The site on tail fiber assembly protein G asks a helical binder to fit a mixed surface of strands and loops, where aromatic and aliphatic groups lie among charged side chains and exposed backbone. The binder must cover the nonpolar patches while leaving buried polar groups with partners.

Target sequence: MTFKMSEQAQTIKIYNLRSDTNEFIGAGDAYIPPHTGLPANCTDIAPPDIPASHIAVFDAETETWSLHEDHRGETVYDTTTGNQVYISAPGPLPENVTSVSPDGEYQKWDGKTWVKDEAAETATRLREAEGTKSRLLQTAAEKIAPLQDAVDLGIATDDEKAQLDEWKKYRVLVNRVDTSNPDWPEKPA

Starting minibinder, 66 residues: GEEEEADEELLEFLRELFKHLQHDLWEKLYDLGYSNSEAEEISGKLPEFLREMWEEVEEIQARRRQ

Predicted complex (target, then binder):
């Protein structure tokens, strides 16, 4: 302990603490009027050297410093999702993060690096092609229904008969598309 | 008397004000992302201003007691 209240004013170096956590936030001079204690939330005891990715926290009861890991502001990625993770508090890094960025889509973490997940890419492309096929078949059904009604009732024009044939051909071709290697036919005019 | 009580009340108010002002400025600069060097440049004049203010108050109070 080095600070002592005095009838004389003092200007002394203090080490400022964050008011809620007592983490060290910087040193500066303070003016101390006569018969006055230290400013709020500070100590006159210097912190130790602070390594990278650490903070110093002061314990007022023991008048000692401790070092804690702090990764706030560091860019890290969730090893399951590849998404950036925000580090909001001091402490060690969560177990499921890495500082290594995924390189593109369909990456999976193998415990050391990001690697291409070809099965996930293939599954997604298949799912997307199946959705496209279903949508095109629905569009064709919607175009065919009124044209077929006109033919069935004997009131279809020559143009309506031709359109019906074109949409039926399209529907047959869409239904034949191999969704694992899609080649979509051109829609009728 | 009442004059001495008022003078002492002002000094006590200033002691508490100075304690909090010197910390709160530093913590605010830290929270806003100012570096230690920048915070020292901004806040480094504060001790001198507070000393000058305190000394002026004492001189005024001494004149009042004459």
């Amino acid at each position: 302990m080095t600070f002592k209240m005095s009838e004389q004013a003092q200007t002394i170096k203090i080490y400022n603490l964050r008011s809620d956590t007592n983490e060290f936030i910087g040193a500066g001079d303070a003016y101390i009027p006569p018969h006055t204690g230290l400013p709020a939330n500070c100590t006159d005891i210097a912190p130790p050297d602070i390594p990278a990715s650490h903070i110093a926290v002061f314990d007022a009861e023991t008048e000692t410093w401790s070092l804690h890991e702090d990764h706030r502001g560091e860019t890290v990625y969730d090893t399951t999702t590849g998404n950036q993770v925000y580090i909001s508090a001091p402490g060690p890094l969560p177990e499921n993060v890495t500082s290594v960025s995924p390189d593109g889509e369909y990456q999976k973490w193998d415990g050391k690096t990001w690697v291409k997940d070809e099965a996930a890419e293939t599954a997604t492309r298949l799912r997307e092609a199946e959705g496209t096929k279903s949508r095109l078949l629905q569009t064709a059904a919607e175009k065919i229904a009124p044209l077929q009604d006109a033919v069935d009732l004997g009131i279809a024009t020559d143009d309506e008969k031709a359109q019906l044939d074109e949409w039926k051909k399209y529907r047959v071709l869409v239904n034949r598309v191999d969704t694992s290697n899609p080649d979509w036919p051109e829609k009728p005019a | 008397g009442e004059e001495e009580e008022a003078d002492e009340e002002l000094l006590e108010f200033l002691r508490e004000l100075f304690k909090h002002l010197q910390h709160d400025l530093w913590e605010k600069l830290y929270d806003l992302g100012y570096s230690n060097s920048e915070a020292e440049e901004i806040s480094g004049k504060l001790p001198e201003f507070l000393r000058e203010m305190w000394e002026e108050v004492e001189e005024i109070q001494a004149r009042r007691r004459q």

Helix 1 of the binder supplied most of the contacts, while helix 2 lay against target residues from Asp29 to Pro34. All structures and binding outcomes here are computer predictions, not measurements. Each mutant was compared with the running best, initially the starting design.

## Leu50 to Tyr

Binder Leu50, in helix 2, rested against target Tyr31. With Tyr there, predicted binding was reduced. The new ring reached target Tyr31 and Pro33, but binder Phe18 lost both, suggesting that it had been crowded out.

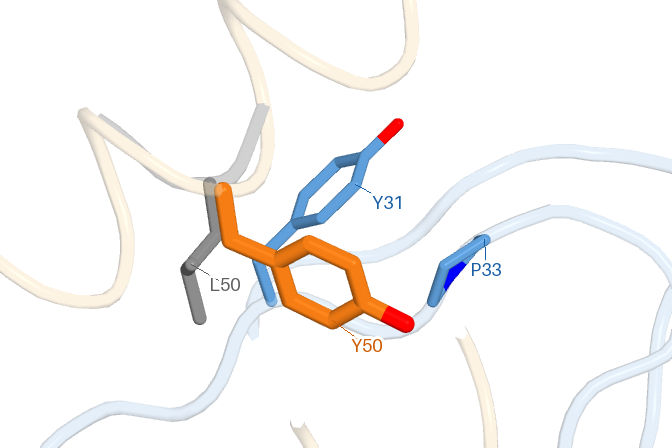
Leu50 to Tyr beside target Tyr31 and Pro33, with the old side chain gray, the new one orange and target residues blue. Throughout, dashed lines are the polar contacts of just the one model drawn; the description keeps to bonds found in a majority of the models.

## Trp54 to Met

Trp54, in helix 2, covered target Tyr31, Pro33 and Pro34. The Met mutant scored below the running best. Met made no lasting target contact and the pose changed, probably because a thin chain cannot replace a broad indole against these rings.

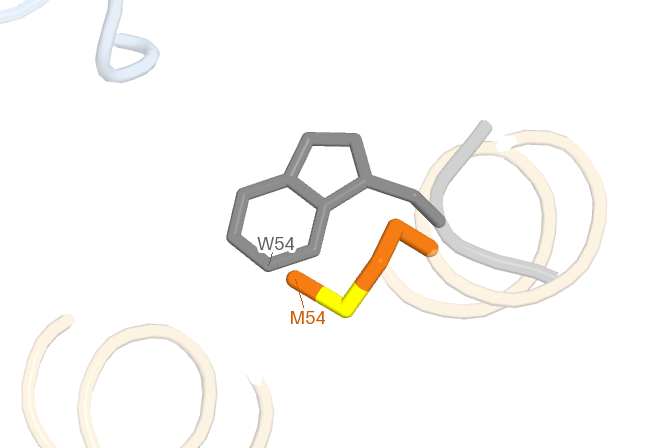
Trp54 to Met, with the old binder overlaid on the new pose.

## Lys19 to Asn

Lys19, in helix 1, lay along target Thr36, Gly37 and Pro39 and shared a backbone hydrogen bond with Ala40. Asn left predicted binding essentially unchanged. It touched Pro39 and hydrogen-bonded to the backbone of Gly37 and Leu38, apparently an even exchange.

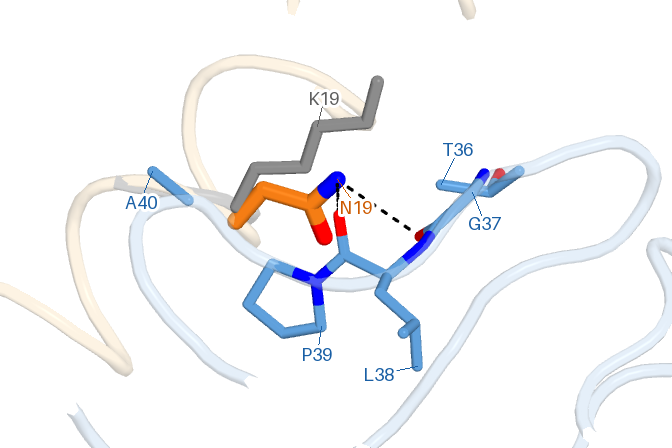
Lys19 to Asn beside target Thr36 through Ala40.

## Glu27 to Trp

Glu27, in helix 1, formed a salt bridge with target Arg18, hydrogen-bonded to the backbone and side chain of Ser19, and touched Ile25, though it lay near the like-charged Asp20. Trp was predicted to diminish binding sharply. No reliable pose emerged; the bulky ring probably could neither fit nor supply those polar bonds.

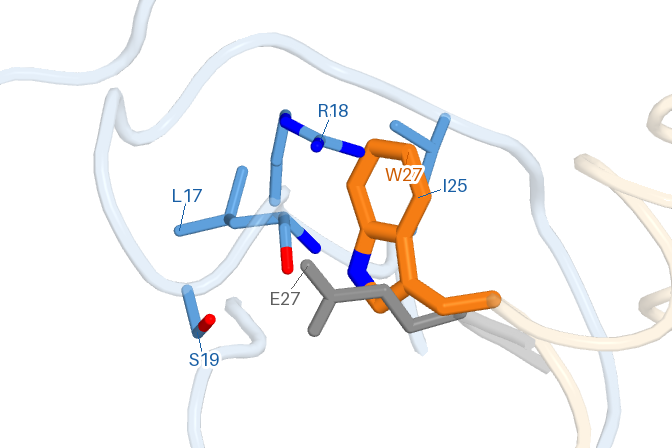
Glu27 to Trp, overlaid on the earlier pose, with target Leu17, Arg18, Ser19 and Ile25.

## Glu27 to Ala

This substitution removed the same carboxylate, the partner of target Arg18 and Ser19, without adding bulk. The modelled interface deteriorated. Ala only grazed target Ile25, and binder Asp31 also lost its salt bridge to Arg18. Glu's polar bonds therefore seemed useful, with Trp's size an additional burden.

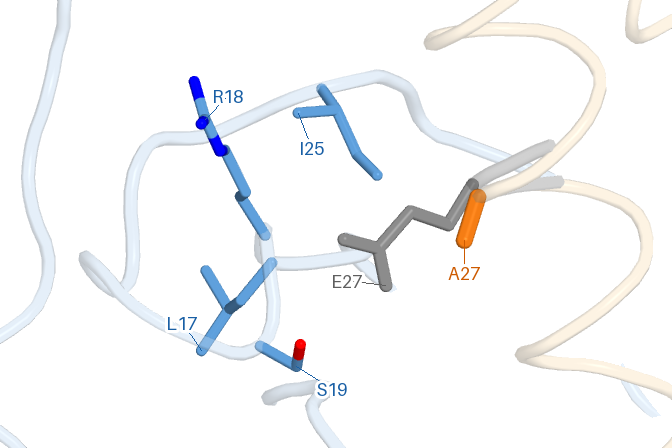
Glu27 to Ala near target Leu17, Arg18, Ser19 and Ile25.

## Arg51 to Glu

Arg51, in helix 2, leaned on target Tyr31. The charge-reversed mutant was expected to be a much weaker binder. Glu had no persistent target contact and the binder adopted another pose. Arginine's long chain and flat cationic tip may suit the tyrosine ring as a carboxylate does not.

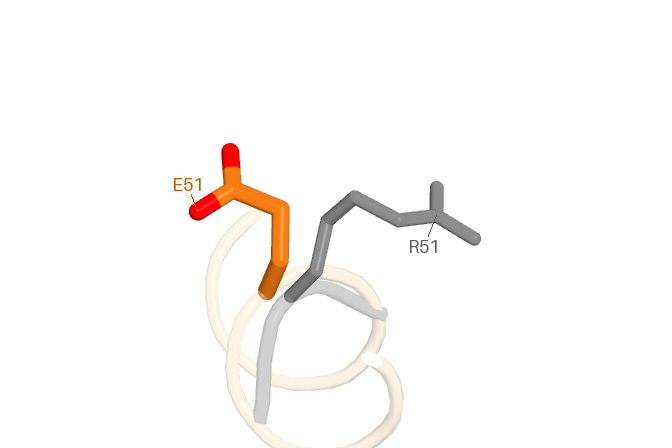
Arg51 to Glu, with the old binder overlaid on the new pose.

## Leu50 to Ala

Ala trimmed Leu50, which touched target Tyr31, to a methyl group. This mutant scored far below the running best. It could not be placed with confidence, plausibly because it left a hollow beside Tyr31.

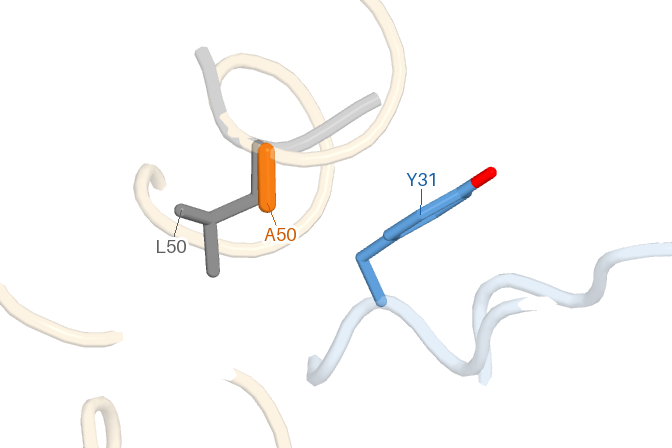
Leu50 to Ala, overlaid on the earlier pose, with target Tyr31.

## Lys19 to Met

Met offered an uncharged chain of similar length where Lys19 followed the target loop from Thr36 to Ala40. Predicted binding held about level. Met retained the Thr36 and Pro39 contacts and the backbone bond to Ala40. As with Asn, the positive charge appeared dispensable.

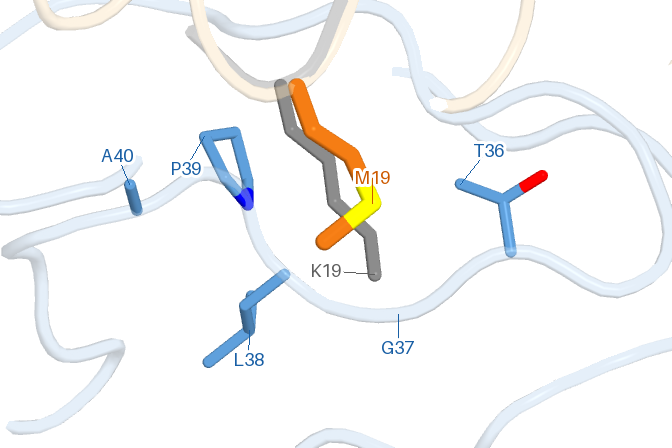
Lys19 to Met beside target Thr36 through Ala40.

## Lys19 to Glu

Glu placed a negative charge at Lys19, against the same target loop. The modelled interface deteriorated markedly. Glu touched only Pro39, and binder His23 lost its hydrogen bond to the backbone of target Leu17. Since neutral replacements were tolerated, the likely cause was a carboxylate near the loop's carbonyl oxygens.

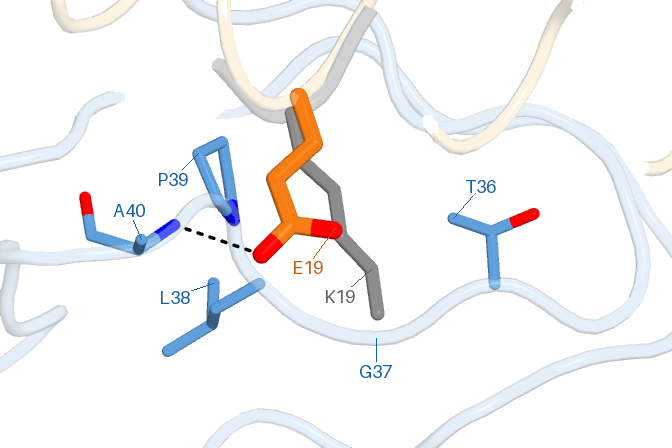
Lys19 to Glu beside target Thr36 through Ala40.

## Leu50 to Met

Met put a flexible hydrophobic chain in place of Leu50 against target Tyr31. The mutant scored about level with the running best. Met kept that contact, presumably by filling similar space. Elsewhere gains and losses seemed to cancel: binder Gln22 lost target Ala30 and Tyr31, while binder His23 exchanged its hydrogen bond to Leu17 for one to Asn41.

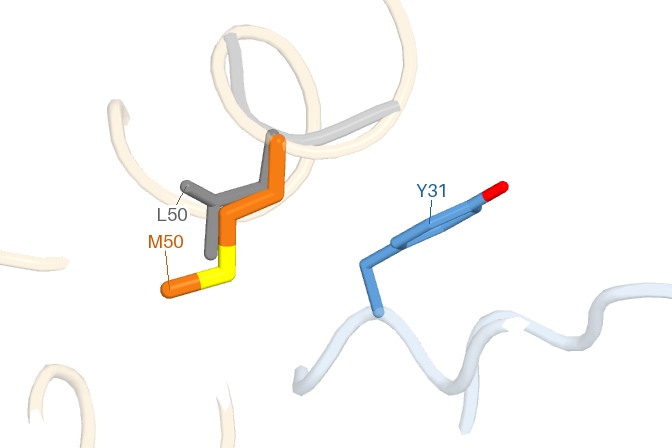
Leu50 to Met beside target Tyr31.

## Tyr30 to Met

Binder Tyr30, in helix 1, hydrogen-bonded to target Glu23 and lay against Ile25. With Met, predicted binding was greatly reduced. No dependable pose was found. Met lacks both the hydroxyl and the ring, and either loss could have been responsible.

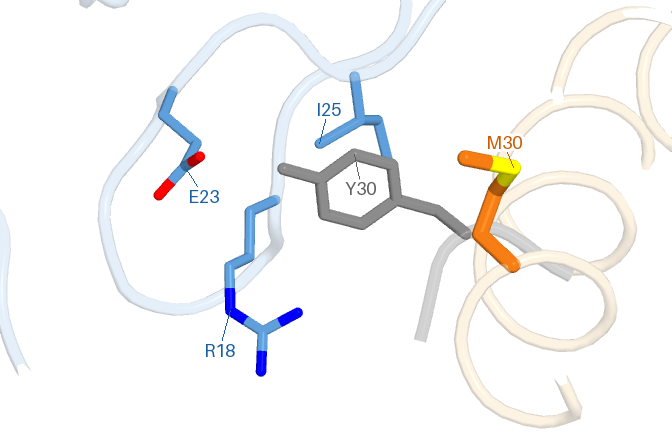
Tyr30 to Met, overlaid on the earlier pose, with target Arg18, Glu23 and Ile25.

## Arg15 to Ile

Arg15, in helix 1, hydrogen-bonded to target Thr36 and the Pro34 backbone and contacted His35. The Ile mutant was expected to bind much more weakly. Ile touched target Pro33 and Thr36 but made no hydrogen bonds, and binder Lys19 lost its hold on Thr36 and Ala40. Arg's long reach and hydrogen-bond donors probably secured this loop.

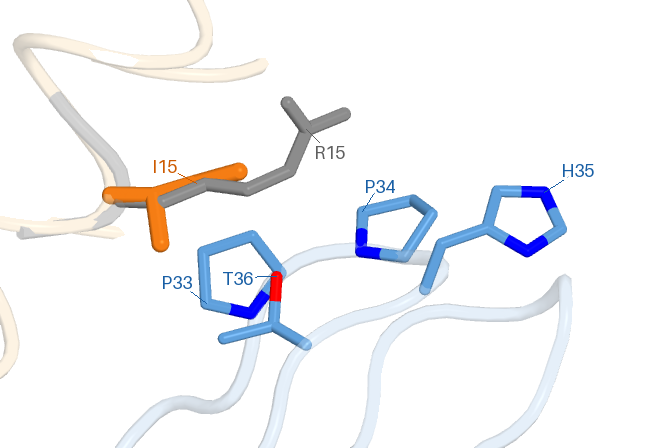
Arg15 to Ile beside target Pro33 through Thr36.

## His20 to Phe

His20, in helix 1, only brushed target Ala40. Phe was predicted to boost binding, and this mutant became the running best. Its ring settled against Ala40, while binder His23 traded its bond to target Leu17 for hydrogen bonds to Asn41 and the Ala40 backbone. Better nonpolar cover of the alanine was a plausible cause, perhaps helped by that rearrangement.

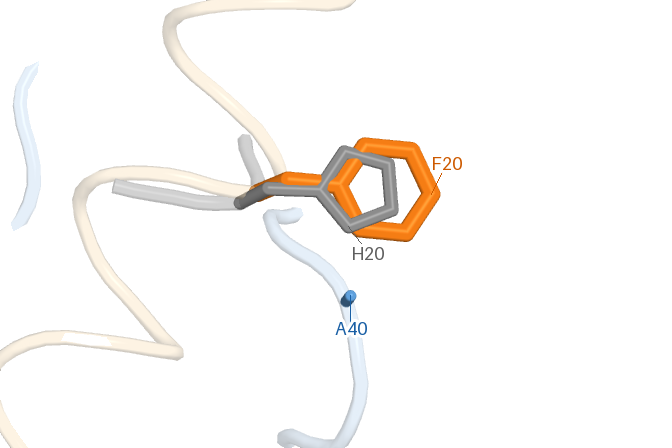
His20 to Phe beside target Ala40.

## Val57 to Ala

Val57, in helix 2, had no sustained contact with the target. On the Phe20 background, the Ala mutant scored far below the running best. Ala made no lasting contact either, yet the pose changed. Target contacts did not explain this; Val may support the binder's own fold.

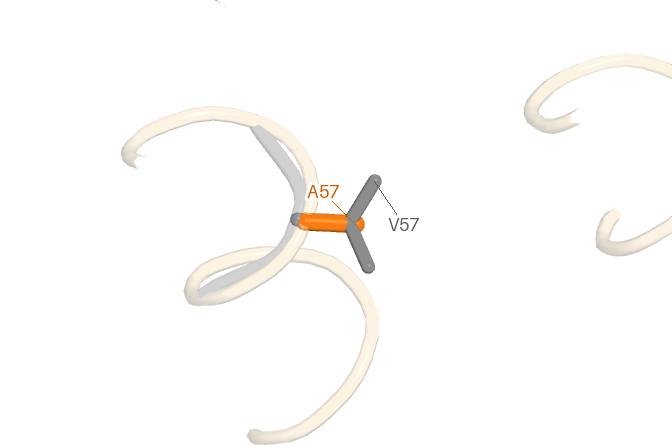
Val57 to Ala, with the old binder overlaid on the new pose.

## Leu50 to Ile

Ile replaced Leu50, the neighbor of target Tyr31, with a β-branched isomer. Predicted binding was reduced. Ile still touched Tyr31, but binder Phe18 lost target Tyr31 and Pro33, and binder Gln22 moved its hydrogen bond from the Tyr31 backbone to that of Asp29. Shape, as well as size, seemed to matter.

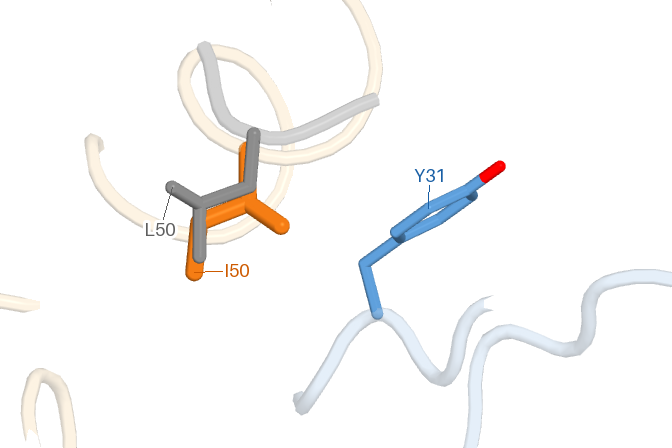
Leu50 to Ile beside target Tyr31.

## Arg51 to Trp

Trp brought an aromatic ring to the position where Arg51 met target Tyr31. The modelled interface deteriorated severely. As with Glu, the new side chain held no stable target contact and the pose shifted, suggesting that a flat ring could not substitute for arginine's flexible reach or charge.

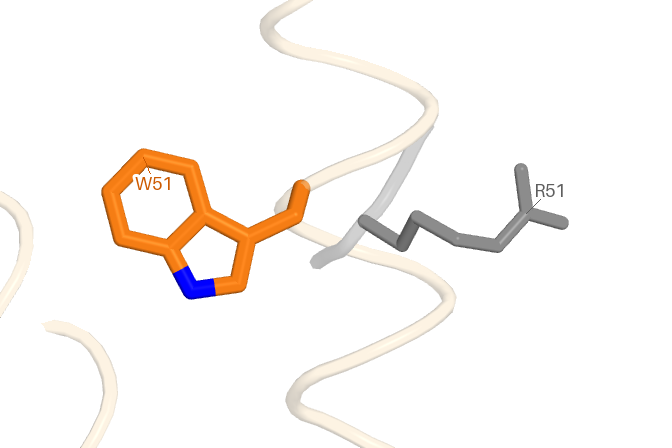
Arg51 to Trp, with the old binder overlaid on the new pose.

## Leu50 to Tyr, with Phe20

Tyr again replaced Leu50 against target Tyr31, now in the design carrying Phe20. The mutant scored below the running best. Once more Tyr reached target Tyr31 and Pro33 while binder Phe18 lost them, supporting the idea that the two binder rings competed for space.

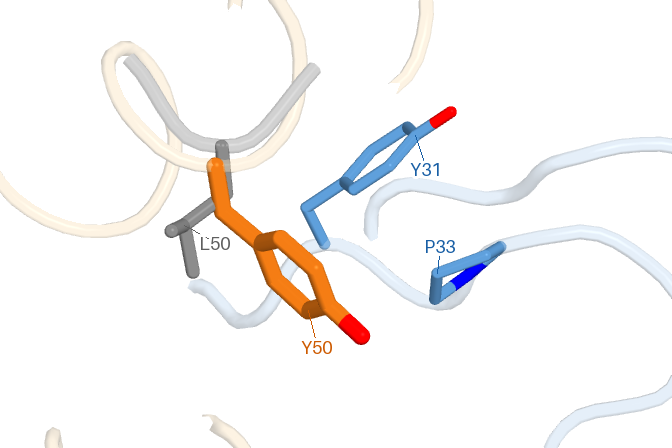
Leu50 to Tyr beside target Tyr31 and Pro33.

## Pro47 to Val

Pro47, in helix 2, contacted target Asp29, Ala30 and Tyr31 in the running best. With Val, predicted binding was improved, and the substitution was kept. Val touched Ala30 and Tyr31, while binder Asn36 gained contact with target Gly26 and a hydrogen bond to the Ala27 backbone; binder Trp26 lost target Gly28. Removing proline may have let the helix seat better, as Val itself added no partner.

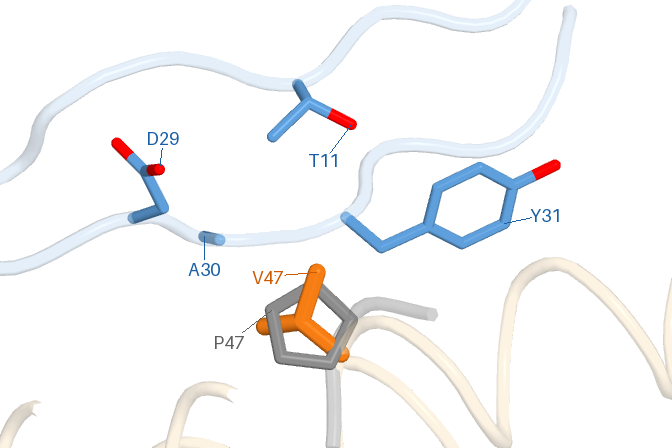
Pro47 to Val near target Thr11, Asp29, Ala30 and Tyr31.

## Final design

The best design combined His20 to Phe with Pro47 to Val. It scored far above the starting design, and its interface was predicted with confidence.

Final sequence: GEEEEADEELLEFLRELFKFLQHDLWEKLYDLGYSNSEAEEISGKLVEFLREMWEEVEEIQARRRQ

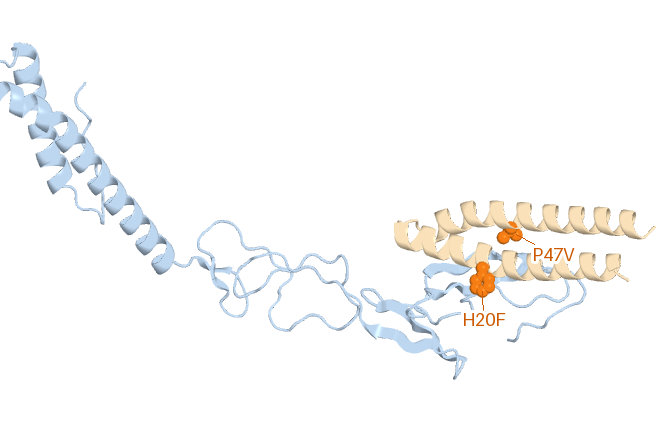
The final complex, with the target pale blue, the binder pale orange and the substituted side chains as orange spheres.

## What the target favors

Around target Tyr31, Pro33 and Pro34, the predictions favor a closely fitted binder cluster: Trp54, Arg51 and Leu or Met at 50, leaving room for Phe18. Ala, Ile and Tyr at 50 are best avoided, as are Met at 54 and Glu or Trp at 51. Val is preferred to Pro at 47, and to Ala at 57, away from the interface.

Along the target loop from Pro34 to Asn41, they favor hydrogen-bonding Arg at binder position 15 and nonpolar Phe at 20. Position 19 accepts Lys, Asn or Met, but an acid should be avoided. At the other end of the site, they favor binder Glu27 facing target Arg18 and Ser19, and binder Tyr30 spanning target Glu23 and Ile25; the nonpolar replacements tried at these positions lowered predicted binding. Binder Phe18, Gln22, His23, Trp26, Asp31 and Asn36 also contribute modelled contacts, but their preferences were not tested.